An asparagine on a loop of the target, a DUF5071 domain-containing protein from Bacillaceae, was the landmark of this site: it hydrogen-bonded to the backbone of two strands of an 81-residue minibinder. All structures here were modelled, and every effect on binding is a prediction drawn from them rather than a measurement.

Target sequence: MIPKNKFDTNAIVQLQQASKEEVVPILPELLTWIQDINWPIATEIVNLLRTYYKETVPYIKNILISDDSIWKYWCLLELIQPMEKNYQLLFYKEVQQLAYHPSESDKIEEIDIIAREILTNRGGSL

Starting binder: MSERRLVRLAPSSPPEEFEGLTYRYYRGRTSDGEHIVLTEVMDGDRVVEATVYLVRDPDPSPELAAELLALVDAYIAERDR

The predicted pose of the binder on its target:
């Protein structure tokens, strides 16, 4: 069920048919695939992760405090920004830190801009 | 939408080789606050395919995809001027 490469559509089909008990243990591994969102299976992995957003919370928090600014970029845009506000609030501490105390790398990658967009609840999407 | 423009285009991850082609990965931001995803497929130094979509709309109409590619082309032309 874990994709072998960025083009492994068979793994996506297996994941879409899998039970919650089969998917939840591999969520940390699936989250590594959104470090780069630029291919067809990444979009399908994002769609799957959105159905398990409650279970992903602790793993996403760890990504947001990591040194991988591009991984943060995609987690904010693809996972957190589409969440309902009550779920976004679970990340408030981490998002506030990114918005107002970004690392140099986070500033270069515009992570603080995205975090501030989430905090202001940009109305066009929700 | 001829009025919006791309204000940033940056690499998102390192290039990748697959089946003899090079995949270049980009992310960007438009003047109206949208975020884009761009993938270029290279055969040697030649771009043989490009796909682009908005983060909030990953399956754009052909008309929107063509608009987004035109924004990318305009950005690159201005950068290279």
């Amino acid at each position: 069920m874990i994709p072998k490469n960025k083009f492994d559509t068979n793994a996506i089909v297996q994941l879409q048919q899998a039970s919650k008990e089969e998917v939840v243990p591999i969520l940390p591994e699936l989250l590594t695939w959104i470090q780069d969102i630029n291919w067809p299976i990444a979009t399908e992995i994002v769609n799957l992760l959105r159905t398990y957003y409650k279970e992903t919370v602790p793993y996403i928090k760890n990504i947001l405090i990591s040194d991988d600014s591009i991984w943060k970029y995609w987690c904010l845009l693809e996972l957190i920004q589409p969440m309902e506000k009550n779920y976004q609030l679970l990340f408030y501490k981490e998002v506030q830190q990114l918005a107002y105390h970004p690392s140099e790398s986070d500033k270069i990658e515009e992570i603080d801009i995205i975090a501030r967009e989430i905090l202001t609840n940009r109305g066009g999407s929700l | 939408m001829s009025e919006r423009r791309l204000v940033r285009l940056a690499p998102s991850s390192p290039p990748e080789e697959f089946e003899g082609l090079t995949y270049r990965y980009y992310r960007g931001r438009t003047s109206d606050g949208e975020h884009i995803v761009l993938t270029e497929v290279m055969d040697g130094d030649r771009v043989v395919e490009a796909t682009v979509y908005l983060v909030r709309d990953p399956d754009p109409s052909p008309e929107l995809a063509a608009e987004l590619l035109a924004l990318v082309d305009a950005y690159i032309a201005e950068r290279d001027r």

That asparagine, Asn38, met the backbone of binder Tyr26 and Leu38. Nearby, binder Val37 rested against target Ile37, Asn38 and Trp74. Binder Arg8, Arg27 and Arg29 formed salt bridges with an acidic patch, target Glu109 and Glu110. Elsewhere, binder Phe18 and Tyr23 leaned on target Phe7, and binder Glu16 paired with target Lys6. Each step mutated the best binder so far, called the current lead.

The first step, Tyr25→Arg, gave a binder expected to hold the target less avidly than the starting design. On strand 3, the tyrosine had lain against target Asn38. Arginine kept that contact and reached target Ile37, but binder Ser12 and Tyr26 lost their hydrogen bonds to Asn38. The new contacts apparently did not repay that disturbance.

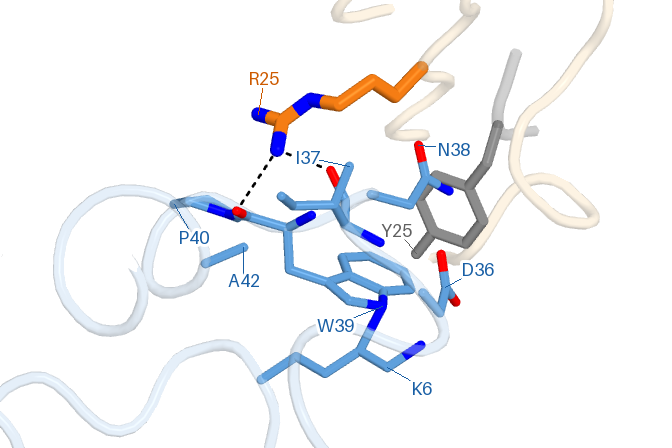
Tyr25→Arg near target Ile37 and Asn38, with the old side chain gray, the new one orange and target residues blue. Only one of the repeated predictions is pictured each time, with dashes for its possible hydrogen bonds; only those that persist from model to model count as bonds in the text.

The Arg24→Pro + Val37→Pro variant was predicted to bind far less strongly than the current lead. Binder Arg24, on strand 3, had made no stable target contact, whereas Val37, on strand 4, sat in the interface. The variant could not be placed reliably on the target. Proline lacks the backbone NH used in strand pairing, so either mutation might have disrupted the sheet.

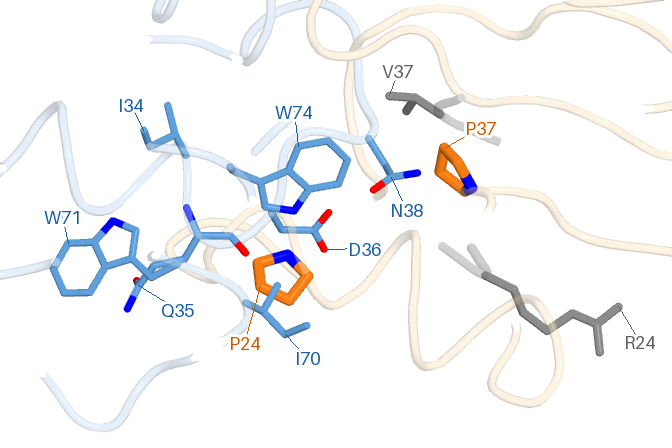
Arg24→Pro + Val37→Pro laid onto the earlier pose, near target Asn38 and Trp74.

Arg27→Pro + Tyr53→Trp greatly reduced predicted binding. Binder Arg27, on strand 3, had stretched along target Tyr73 and Trp74 while pairing with Glu109; the binder's loop residue Tyr53 had only grazed target Ile37 and Thr43. No trustworthy complex emerged. Losing arginine's packing and charge was a plausible cause, though the bulkier tryptophan could have contributed.

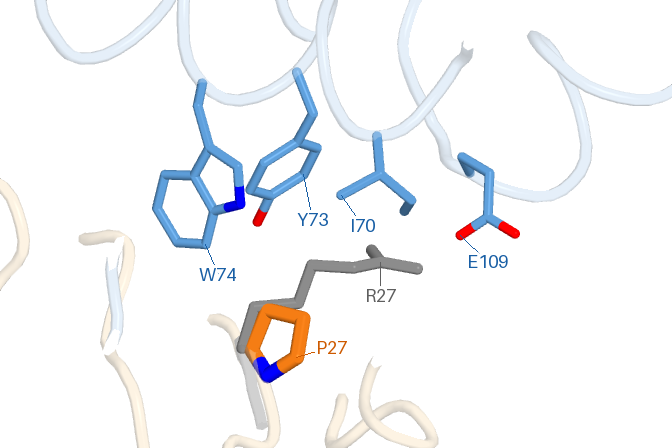
Arg27→Pro laid onto the earlier pose, with target Tyr73, Trp74 and Glu109.

With Val37→Pro alone, computed binding came out far stronger, and this variant became the current lead. Proline kept valine's contacts with target Ile37 and Trp74 but gave up Asn38. Binder Ser12 switched its hydrogen bond from Asn38 to Trp74, binder Ser13 gained bonds to target Asp36 and Trp39, and binder Thr39 lost its bond to the Asn38 backbone. The compact ring seemingly let the serine-bearing loop settle better. In hindsight, this implicated Arg24→Pro in the earlier pair.

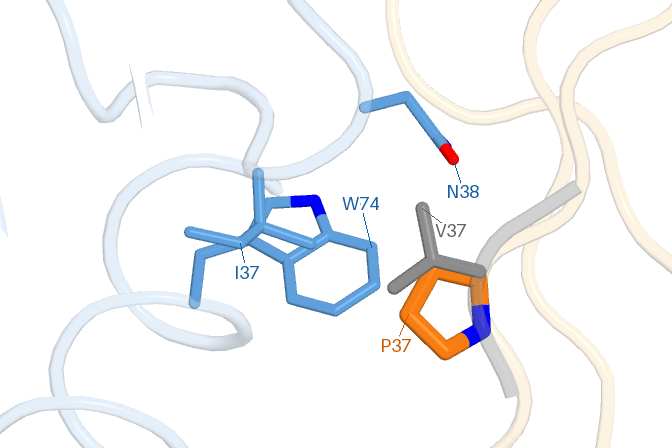
Val37→Pro beside target Ile37, Asn38 and Trp74.

The binder with Phe18→Tyr + Pro37→Ile was expected to bind far less avidly than the new lead. On strand 2, tyrosine lost phenylalanine's contact with target Phe7. The isoleucine touched target Asn38 and Trp74 instead of Ile37 and Trp74, and the binder's Ser12–Ser13 loop shed hydrogen bonds to target Asp36 and Trp74. Either the added hydroxyl or the branched side chain could have been responsible.

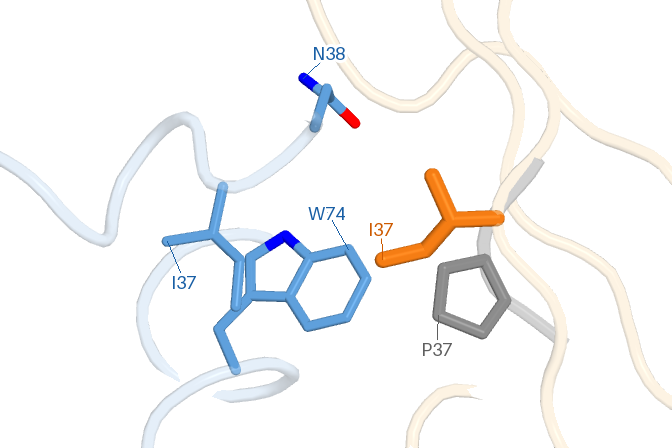
Binder Pro37→Ile among target Ile37, Asn38 and Trp74.

Modelled against the target, Phe18→Pro + Val55→Pro bound far less strongly than the current lead. Binder Phe18 had covered target Phe7, and Val55, in a binder loop, had touched target Leu77. The variant's position was too uncertain to assign contacts; lost hydrophobic packing and a distorted backbone were both possible.

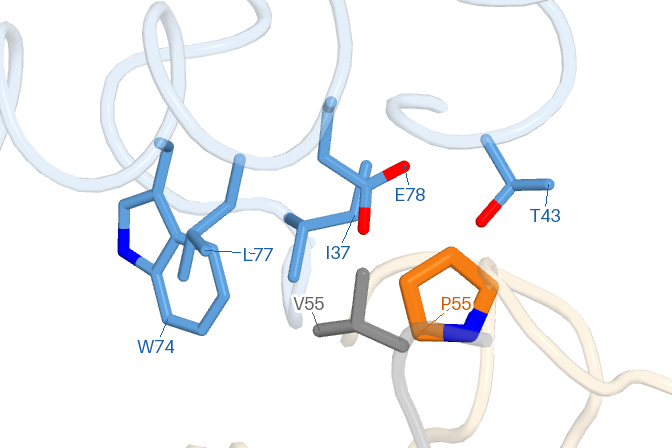
Val55→Pro laid onto the earlier pose, near target Leu77 and Glu78.

The predicted effect of Arg29→Met was to reduce binding. On strand 3, arginine had formed a salt bridge with target Glu110. Methionine, long but uncharged, merely brushed target Glu117, suggesting that reach could not substitute for charge.

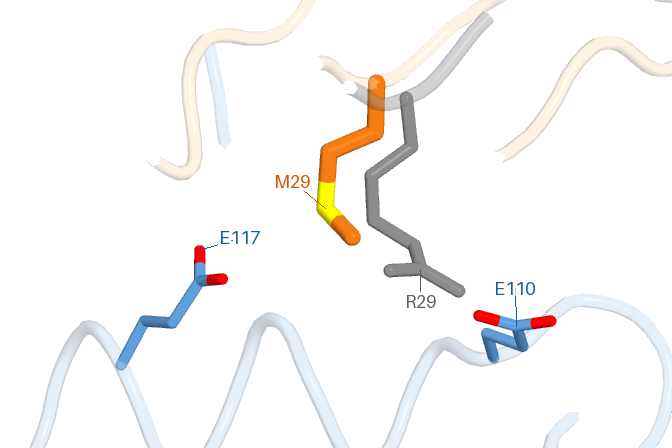
Arg29→Met with target Glu110 and Glu117.

With Arg29→Ile, computed binding came out far weaker than for the current lead. Isoleucine scarcely reached target Glu110, and new packing between binder His35 and target Tyr73 did not compensate. The missing salt bridge probably mattered again, although the contacts did not explain why isoleucine fared worse than methionine.

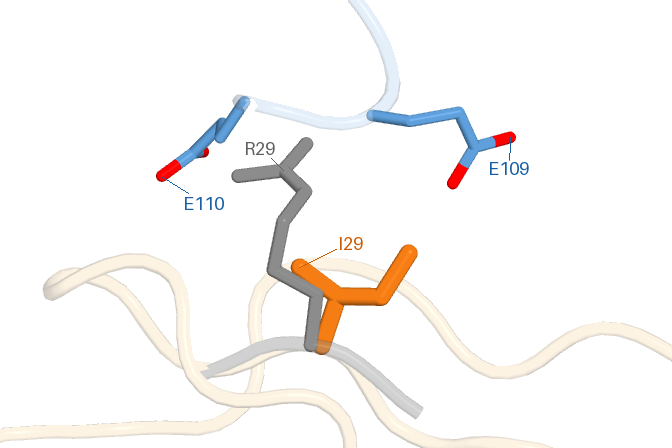
Arg29→Ile near target Glu109 and Glu110, with the old binder laid onto the new pose.

The binder with Ser13→Thr + Ala50→Arg was expected to bind more avidly, and both mutations joined Pro37 in the current lead. In the loop, threonine retained serine's hydrogen bonds and packing with target Asp36 and Trp39. Binder position 50, on strand 5, had no lasting target contact before or after, while binder Arg27 gained a hydrogen bond to the backbone of target Glu109. Threonine's extra methyl may have steadied the loop, but neither mutation was tested alone.

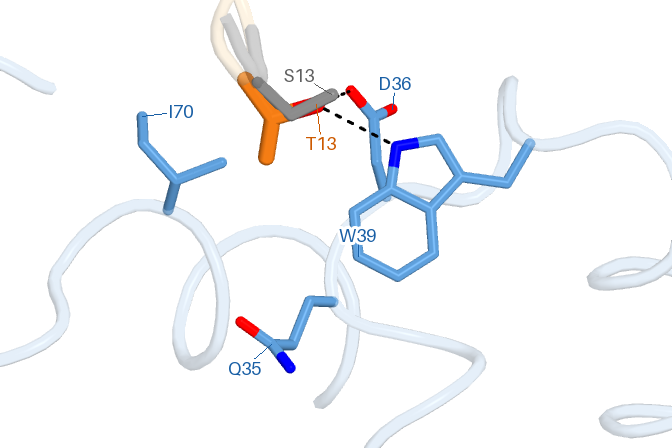
Ser13→Thr beside target Asp36 and Trp39.

The Arg8→Ala + Arg29→Leu variant was predicted to bind less strongly than this lead. From strand 1, Arg8 had bridged to target Glu109 and Glu110 and hydrogen-bonded to the backbone of target Ile108; Arg29 had also paired with Glu110. Neither replacement held a target contact, consistent with the acidic patch favoring long, positive partners.

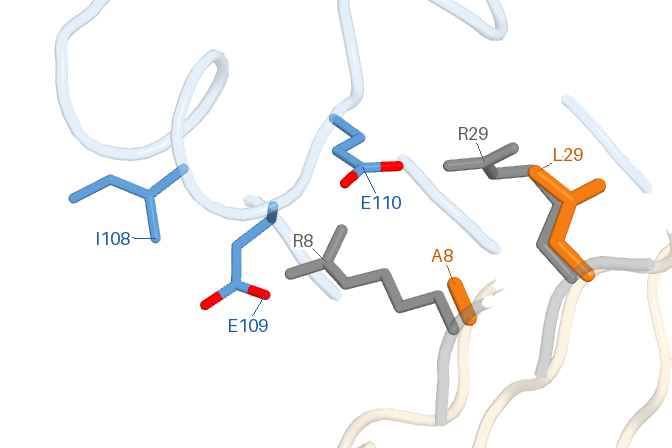
Arg8→Ala + Arg29→Leu with target Ile108, Glu109 and Glu110.

Glu16→Val + Tyr53→Gln lowered modelled binding. On strand 2, valine still touched target Lys6 but could not form glutamate's salt bridge. Glutamine lost tyrosine's faint contacts with target Ile37 and Thr43, and binder Arg27 lost its bond to the backbone of target Glu109. The broken charge pair was a likely contributor, though it was not isolated.

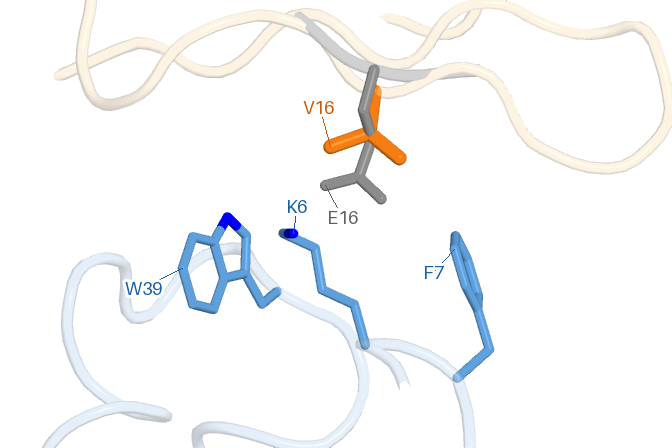
Glu16→Val near target Lys6, Phe7 and Trp39.

With Pro37→Gln, predicted binding came out far weaker. Proline had nestled against target Ile37 and Trp74, whereas the glutamine variant found no dependable placement. A longer, polar side chain presumably suited this hydrophobic spot poorly, and it also gave up proline's backbone constraint.

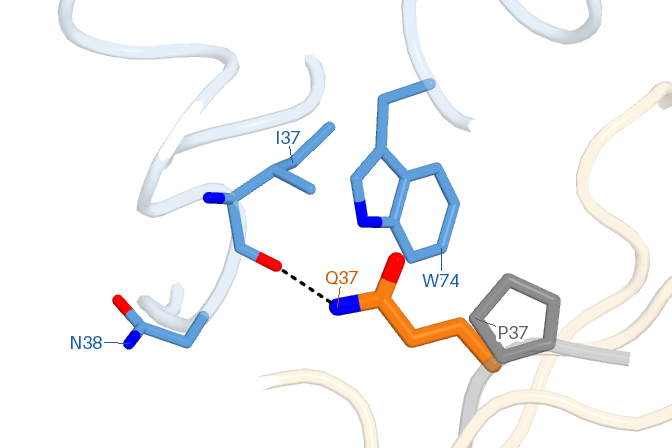
Pro37→Gln with target Ile37, Asn38 and Trp74.

The binder with Tyr23→Met + Tyr25→Phe was expected to bind far less avidly than the current lead. Both positions lay on strand 3. Methionine only skimmed target Phe7, where tyrosine had packed, while phenylalanine preserved the contacts with target Asn38 and Trp39. That pointed toward the lost aromatic ring at position 23, without excluding a role for the Tyr25 hydroxyl.

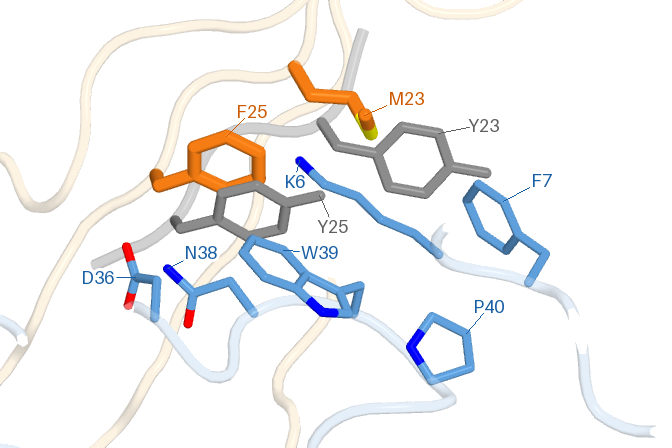
Tyr23→Met + Tyr25→Phe near target Phe7, Asn38 and Trp39.

In the models, Tyr26→Asp + Leu38→Ile bound far less strongly. The original residues, on strands 3 and 4, had held target Asn38 through their backbones, and the variant yielded no credible bound arrangement. Because side chains help set a strand's shape, these replacements may have displaced the backbone groups that Asn38 used.

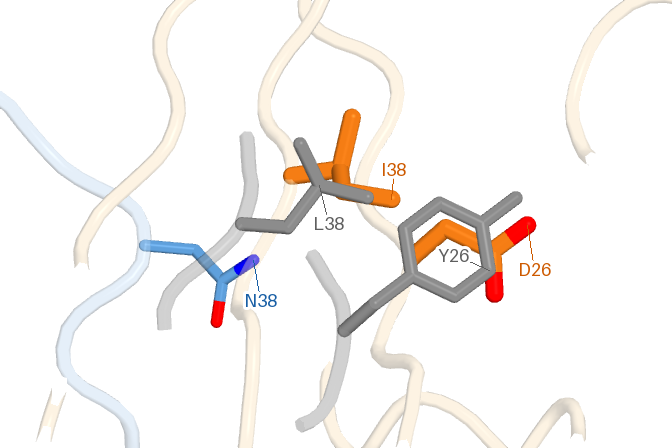
Tyr26→Asp + Leu38→Ile with target Asn38.

Arg29→Asn sharply reduced predicted binding. The salt bridge to target Glu110 gave way to a glancing contact with target Tyr73. Asparagine is polar but short and neutral, so polarity alone appeared insufficient here.

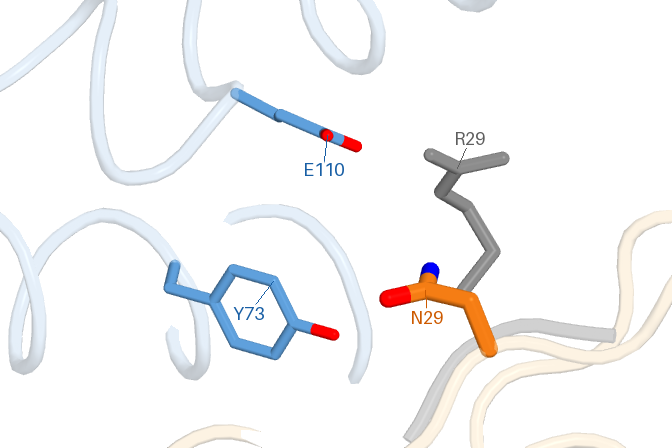
Arg29→Asn near target Tyr73 and Glu110.

With Thr13→Val + Gly28→Phe, computed binding came out far weaker. Valine, shaped like threonine but lacking its hydroxyl, still touched target Asp36 but lost the hydrogen bonds to Asp36 and Trp39. On strand 3, phenylalanine lost glycine's slight contact with target Tyr73. Binder Arg8 and Arg27 also lost their bonds to the target backbone. The missing hydroxyl, the added bulk or both may have shifted the fit.

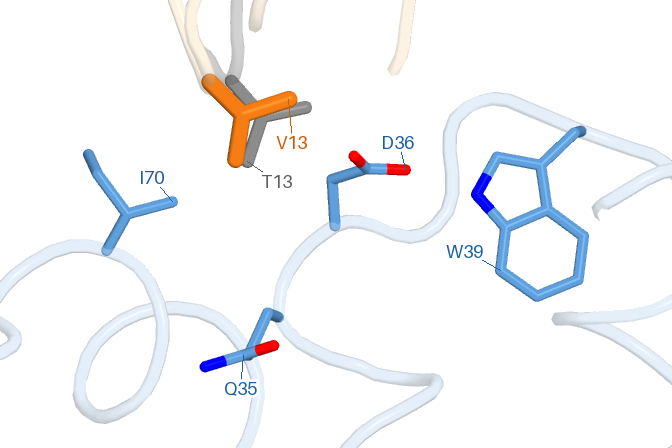
Thr13→Val beside target Asp36 and Trp39.

The binder with Arg29→Tyr + His35→Met was expected to bind far less avidly than the current lead. On strand 4, His35 had hydrogen-bonded to target Tyr73 and rested against target Leu77 and Ile114. The complex could not be modelled with confidence, so lost contacts were only a likely explanation: tyrosine lacked Arg29's charge, and methionine lacked histidine's hydrogen-bonding ring.

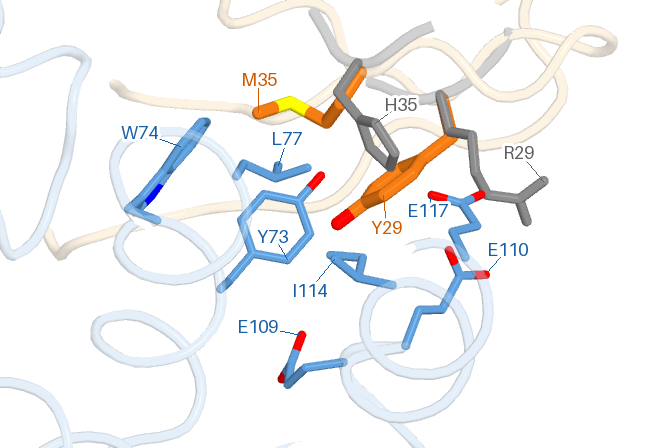
Arg29→Tyr + His35→Met laid onto the earlier pose, near target Tyr73, Leu77, Glu110 and Ile114.

The best design overall carried Ser13→Thr + Val37→Pro + Ala50→Arg. It was predicted to bind far better than the start, with a confidently modelled interface.

Final binder: MSERRLVRLAPSTPPEEFEGLTYRYYRGRTSDGEHIPLTEVMDGDRVVERTVYLVRDPDPSPELAAELLALVDAYIAERDR

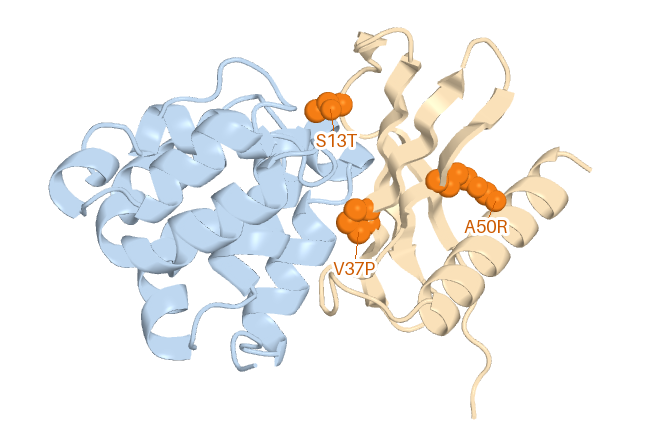
The final complex, with the target pale blue, the binder pale orange and the side chains of Ser13→Thr + Val37→Pro + Ala50→Arg as orange spheres.

For this target, the predictions favored a compact proline at binder position 37 against target Ile37 and Trp74, the one gain traced to a single mutation. They also favored arginine at binder position 29 opposite target Glu110, where every neutral replacement fared worse. Around target Asn38, the preferred designs kept binder Tyr25 and the backbone hydrogen bonds of positions 26 and 38.

Paired mutations gave less direct support for a small hydroxyl-bearing residue at binder position 13 facing target Asp36 and Trp39, arginines at 8 and 27 for the acidic patch, and an acid at 16 for target Lys6. The same held for phenylalanine at 18 and tyrosine at 23 against target Phe7, and histidine at 35 beside target Tyr73. The predictions argued against neutralizing the salt bridges, placing a longer side chain at 37, or assuming that proline would help elsewhere: every variant with proline at binder position 18, 24, 27 or 55 fared far worse.